User: The target is a STAS-like domain-containing protein from Cyclobacteriaceae.

Target sequence: MRKDIEKALELEAFVTFDFSGVEFISHSFADECFGKLLLSMKIEELKRKTTFKDANTLVKRTIAFALKERLLQLETA

Starting nanobody, numbered sequentially: QVQLVETGGGLVQPGGSLKLSCAASGSSFIFLVMGWYRQAPGKQRELVATMSSSGNTLSEDSVKGRFTISRDNAKNTVYLQMNSLKPEDTAVYYCNALLIGDRIEDYWGQGTQVTVSS

Predicted complex (target, then binder):
Amino acid sequence: MRKDIEKALELEAFVTFDFSGVEFISHSFADECFGKLLLSMKIEELKRKTTFKDANTLVKRTIAFALKERLLQLETA
Amino acid sequence: QVQLVETGGGLVQPGGSLKLSCAASGSSFIFLVMGWYRQAPGKQRELVATMSSSGNTLSEDSVKGRFTISRDNAKNTVYLQMNSLKPEDTAVYYCNALLIGDRIEDYWGQGTQVTVSS
């Protein structure tokens, strides 16, 4: 999953993540798919190249925290 | 649109305490992922502590046990309680809010100076 996202971001200028019908995601899923992207790219690149479609508030907050968690890890290690 | 305002910085002696406040305004983002960053002179900005909207917290190892992040959802305010301050904690402290809207968005305050010196 994450490697497919990384490949798409390398090949395309813009990637849309569609969460239609998704009520929640686990922290582990959010970290694997989004948090770990920060191991290979800066958050500013991710901000420029991605958008989210039909994500509910819970999904959005889970992704946001996974990103912050990795930012903390990368900036303090 | 979110605006963040930090308060509570100042000059304090080593071993002292300060409590920083960050008030969020402009919209009802009580579900934001809030965090505190700091930037010491000549250094890059670093994340110090973060808190999810559900109350989960993380902090960097150098401040663990000394700094505590907390929030008041009724006031849309996040706090950083800083105890046992050291000269190396001297920095401008910035509040940050991370939000996933249609895109990844983050918002920054203007910063508040914390100086730890005799």

Advisor: Every structure and binding outcome here comes from computation, and none is measured.

User: If you tried L58->F, S59->Q, I100->P and D106->E in the binder, what outcome would you anticipate?

Advisor: A large predicted decline, with no reliable pose. In the starting design, binder I100 in CDR3 rests against target F52, K60, I63 and A64, and binder D106 forms a salt bridge with target K47. In CDR2, L58 meets target F65, E69 and L72, while S59 grazes that leucine. Proline may distort CDR3, but no mutation is isolated. The starting design remains the reference, the best so far.

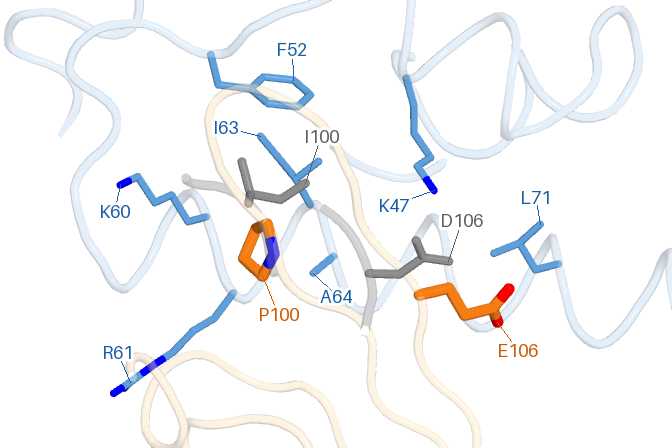
I100->P and D106->E near target K47, F52 and I63, with old side chains gray, new ones orange and target residues blue. Only one of the repeated predictions is pictured each time, with dashes for its possible hydrogen bonds; the text counts only contacts that most of the models share.

User: Is the pair L32->E and V33->F deleterious to binding?

Advisor: No, it is predicted to be advantageous, and this candidate becomes the reference. In CDR1, L32 has no stable contact, whereas E32 touches target A64 and forms a salt bridge with target R61. V33 meets target A64, F65 and K68, and F33 keeps the last two. Charge pairing and aromatic packing could both help, outweighing binder S53's lost hydrogen bond to target R61.

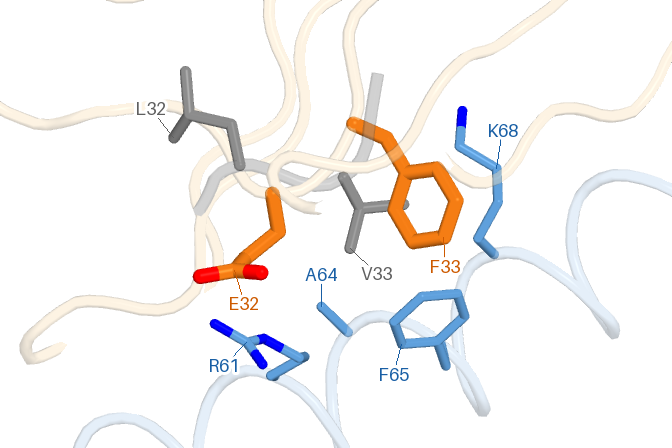
L32->E and V33->F beside target R61, A64, F65 and K68.

User: Claim: the candidate with F33->L and I104->G is a better binder than the reference. Agree or disagree?

Advisor: Disagree; it is predicted to bind far worse, and no dependable pose emerges. Binder I104 in CDR3 nestles among target I43, L46, K47, F52 and L67. Glycine would leave that mostly hydrophobic pocket empty, though losing the binder's ring against target F65 may also matter.

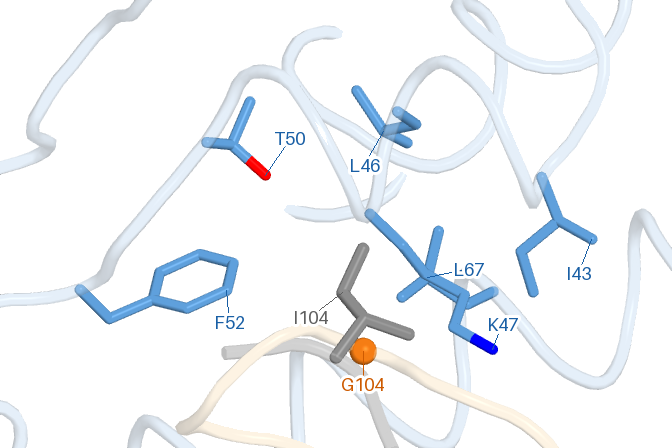
I104->G overlaid on the reference pose, among target I43, L46, F52 and L67.

User: Does I104->Y alone render the binder less effective?

Advisor: Yes, far less effective in the prediction, which yields no convincing pose. The pocket around target L46, F52 and L67 accommodates isoleucine, and I infer that tyrosine is too bulky or too polar for it.

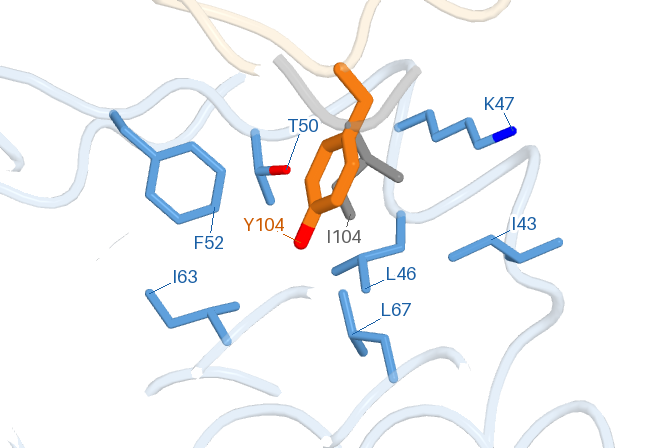
I104->Y with target I43, L46, F52 and L67.

User: Could you help me understand how E32->I, L98->I, D102->L and R103->K affect recognition of the target?

Advisor: Predicted recognition suffers greatly, leaving no trustworthy pose. Isoleucine cannot keep binder E32's salt bridge. In CDR3, L98 touches target A64 and K68, and D102 pairs backbone to backbone with target F52. Binder R103 lies against target F14 and T51 and hydrogen-bonds to the backbone of target K47 and R48, which lysine may not reproduce. Any of these changes could contribute.

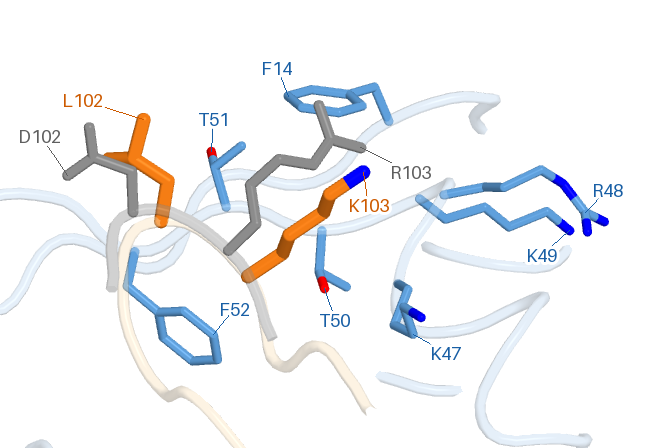
R103->K and D102->L overlaid on the reference pose, near target F14, K47, R48, T51 and F52.

User: Would I30->R, F33->N, L58->V and D102->P be a gain or a loss for binding?

Advisor: A predicted loss. Binder I30 makes no steady contact, but R30 brings a positive charge near target R61, and binder E32's salt bridge disappears. N33 keeps target K68 but loses F65. These costs plausibly outweigh V58's added packing on target F65, E69 and L72. P102 preserves the backbone pairing with target F52.

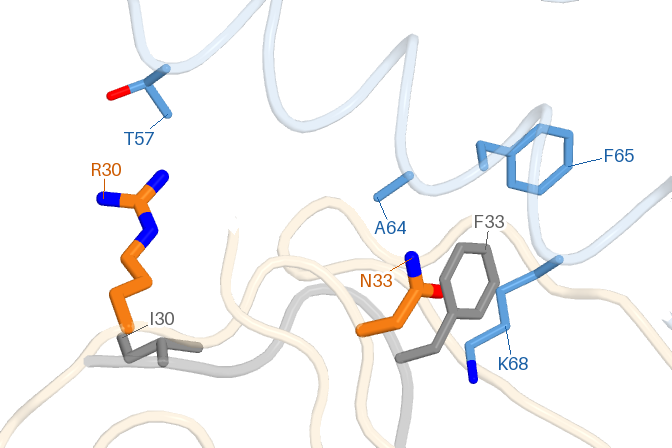
F33->N and I30->R near target A64, F65 and K68.

User: What would you anticipate from F33->G, L98->W, I100->F and G101->K?

Advisor: A steep predicted decline, with a shifted pose. Binder G33 loses the packing on target F65 and K68. W98 extends to target I43, L67 and L71, F100 gives up target A64 but hydrogen-bonds to target K60's backbone, and K101, like the glycine, only brushes the target. Removing one ring while adding bulk elsewhere may unseat the binder.

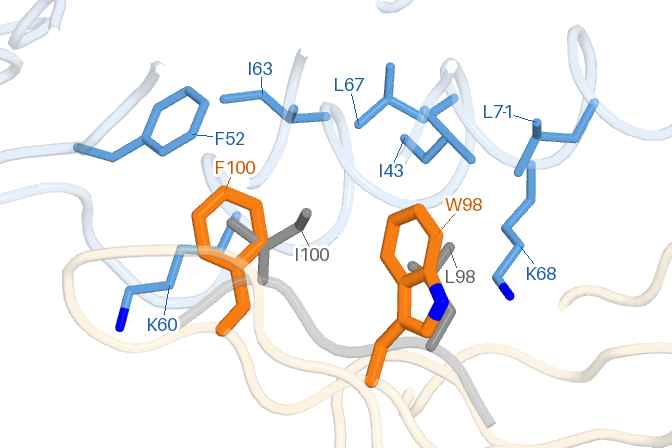
I100->F and L98->W against target I43, F52, I63, L67 and L71.

User: Is L98->Y deleterious to binding?

Advisor: Yes, it is predicted to be deleterious. Tyrosine keeps leucine's contacts with target A64 and K68 and adds a hydrogen bond to that alanine's backbone, while binder D106 loses touch with target I43. The new bond may not repay the cost of taking a hydroxyl out of water.

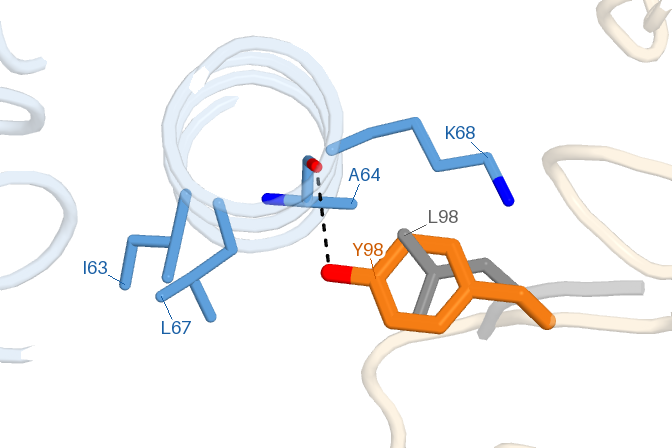
L98->Y beside target A64, L67 and K68.

User: Claim: F33->E with I100->E improves on the reference. Agree or disagree?

Advisor: Disagree; modelled binding is far worse, with no credible pose. Target K68 and K60 might look like partners for glutamate, but the binder's F33 also covers target F65, and its I100 covers target F52 and I63. Placing charges against those hydrophobic groups is probably costly.

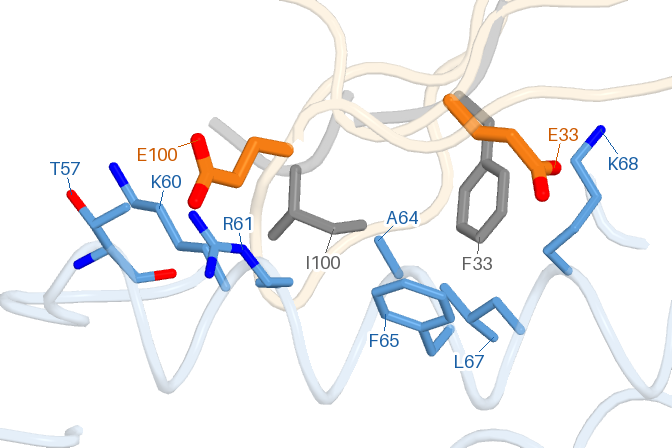
F33->E and I100->E overlaid on the reference pose, near target K60, A64, F65 and K68.

User: Does E32->Y make the binder less effective?

Advisor: Yes, it is predicted to be less effective. Tyrosine still touches target R61 and A64 and adds K60, but the salt bridge goes, as does binder R103's hydrogen bond to target K47. This suggests that an opposite charge is worth more here than extra surface.

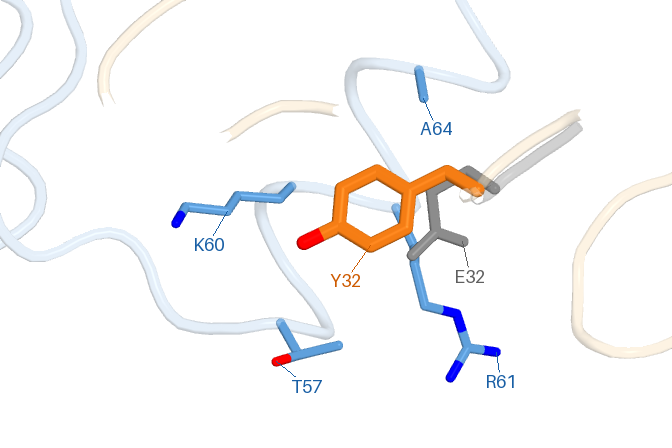
E32->Y near target K60, R61 and A64.

User: I wonder how L58->G affects recognition.

Advisor: Recognition suffers sharply in the prediction. Binder L58 only grazes target L72 in the reference, and glycine has no lasting contact, so the contacts do not explain a drop this large. Glycine might loosen CDR2, but that is conjecture.

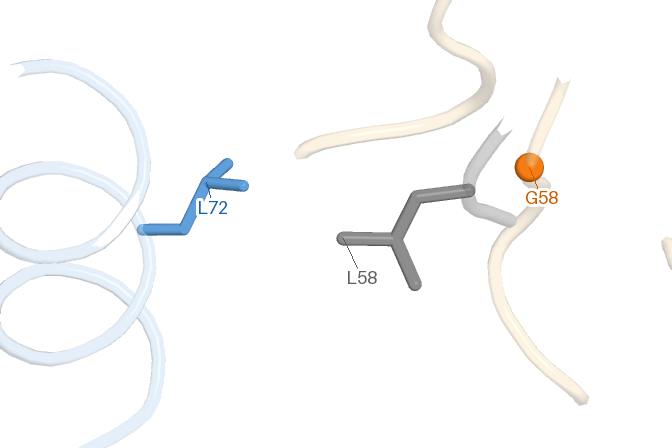
L58->G beside target L72.

User: Would L98->F be a gain or a loss?

Advisor: A predicted gain, and the reference now carries it. Phenylalanine keeps leucine's contacts with target A64 and K68 and also reaches L67 and L71 on the same helix. Since tyrosine fares worse, this patch appears to suit a ring without a polar tip.

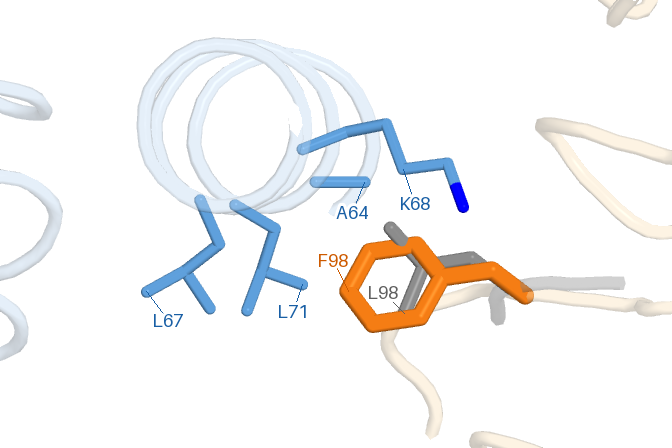
L98->F against target A64, L67, K68 and L71.

User: If you tried S52->V, I100->L, G101->S and D102->N, what would you anticipate?

Advisor: A predicted improvement, so all four join the reference. Binder V52 in CDR2 meets target F65 as serine does, but with a more hydrophobic surface. L100 keeps target F52, K60 and I63 while losing A64. Binder S101 still barely contacts the target, and N102 retains the backbone hydrogen bonds to target T51 and F52. The contacts do not account for the gain, and no single mutation can take credit.

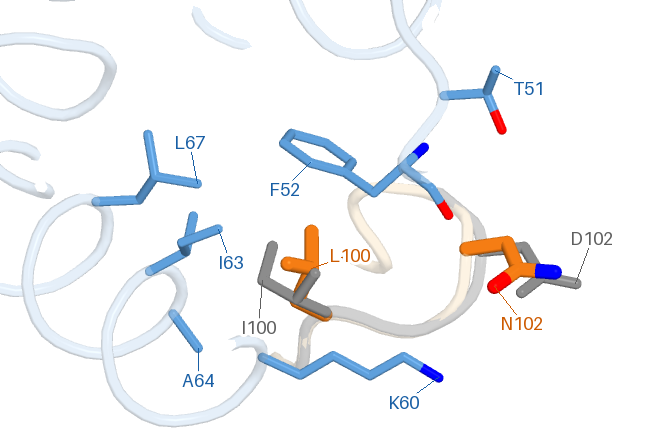
I100->L and D102->N near target T51, F52, K60 and I63.

User: Are S101->L and R103->F deleterious together?

Advisor: Yes, severely so in the prediction, and the pose moves. Binder R103 lies against target F14 and T51 and now hydrogen-bonds to the backbone of target K47 and T50. Phenylalanine's ring cannot make those bonds and settles on target F52 and L67 instead, while binder L101 just brushes target R61. Losing the arginine's anchor is a likely cause, though it is not isolated.

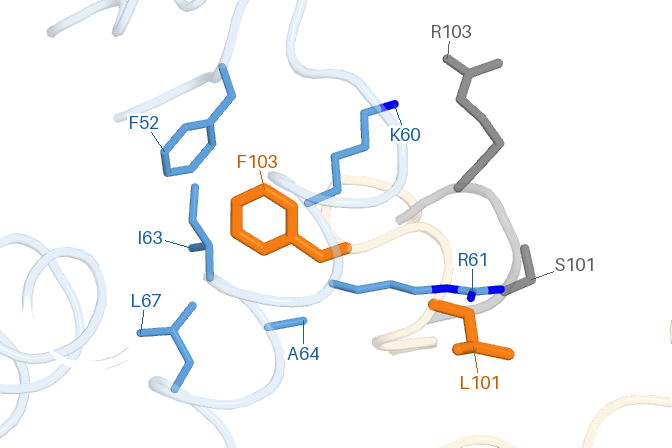
R103->F and S101->L near target F52, R61 and L67, with the old binder overlaid on the new pose.

User: Claim: E32->R, L100->I, N102->Y and D106->S give a better binder. Agree or disagree?

Advisor: Disagree; it is expected to bind far worse, and no reliable pose is found. Binder R32 would face target R61 with a like charge in place of a salt bridge. I100 restores a residue tolerated earlier, while Y102 and S106 alter positions that make backbone hydrogen bonds with target F52 and K47, respectively. The charge reversal is a plausible but unproven cause.

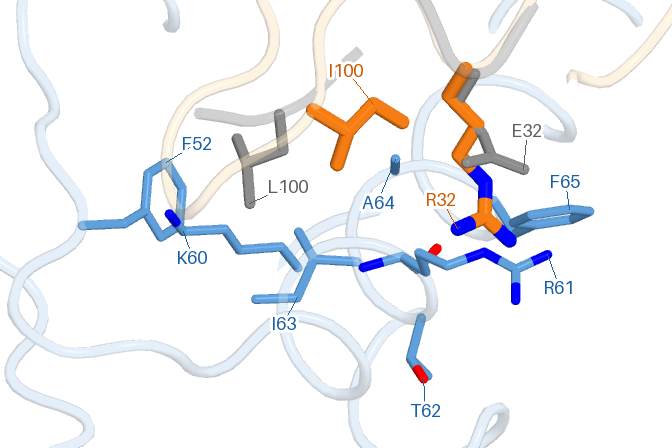
L100->I and E32->R overlaid on the reference pose, near target F52, R61, I63 and F65.

User: Does F98->Q render the binder less effective?

Advisor: Yes, much less effective, as modelled. Glutamine keeps only target K68, giving up A64, L67 and L71. Binder F33 picks up target A64, but that apparently cannot compensate for a polar side chain on this hydrophobic patch.

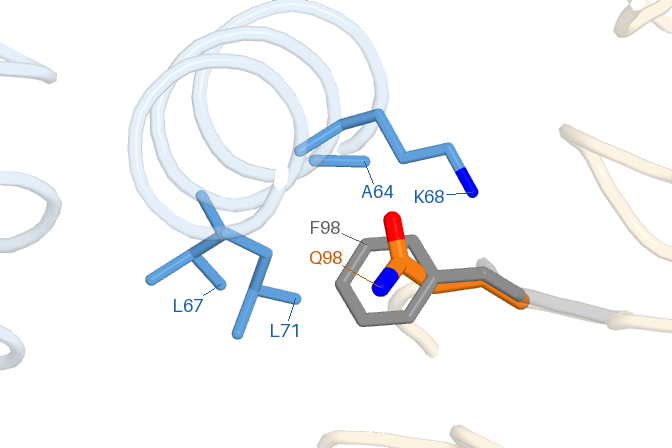
F98->Q beside target A64, L67, K68 and L71.

User: Which design comes out best overall, and what does this target want?

Advisor: The best carries L32->E, V33->F, S52->V, L98->F, I100->L, G101->S and D102->N. It has a confidently modelled interface and is predicted to bind far better than the starting design.

Final sequence: QVQLVETGGGLVQPGGSLKLSCAASGSSFIFEFMGWYRQAPGKQRELVATMVSSGNTLSEDSVKGRFTISRDNAKNTVYLQMNSLKPEDTAVYYCNAFLLSNRIEDYWGQGTQVTVSS

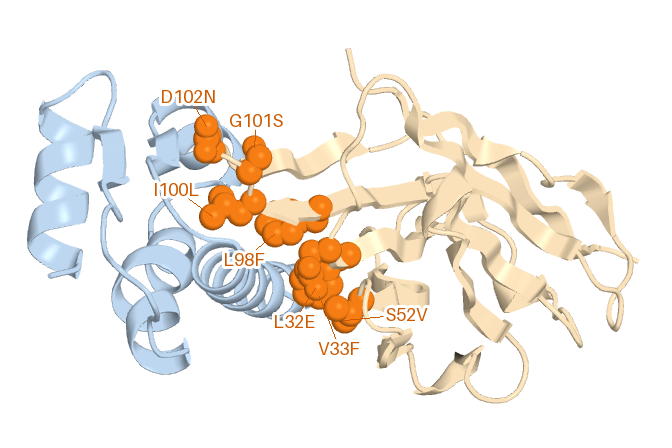
The whole final complex, target pale blue and binder pale orange, with side chains that differ from the start as orange spheres.

The predictions favor hydrophobic coverage of the target's helices. Binder position 98 does best with phenylalanine over target A64, L67 and L71, and 104 with isoleucine in the pocket around target L46 and F52. The favored design also sets binder F33 and V52 against target F65 and an aliphatic residue at 100 against target F52 and I63, though these positions are never varied alone.

Polar anchors complete the modelled interface. Binder E32 pairs with target R61, binder Y37 and N96 hydrogen-bond to target K68, and binder N102 and R103 engage the backbone around target T50 to F52.

The predictions argue against tyrosine at binder positions 32, 98 or 104, glutamine at 98 and glycine at 58. With less certainty, because the mutations come in groups, they also disfavor positive charge near target R61, small or polar residues at binder position 33, and replacing binder R103.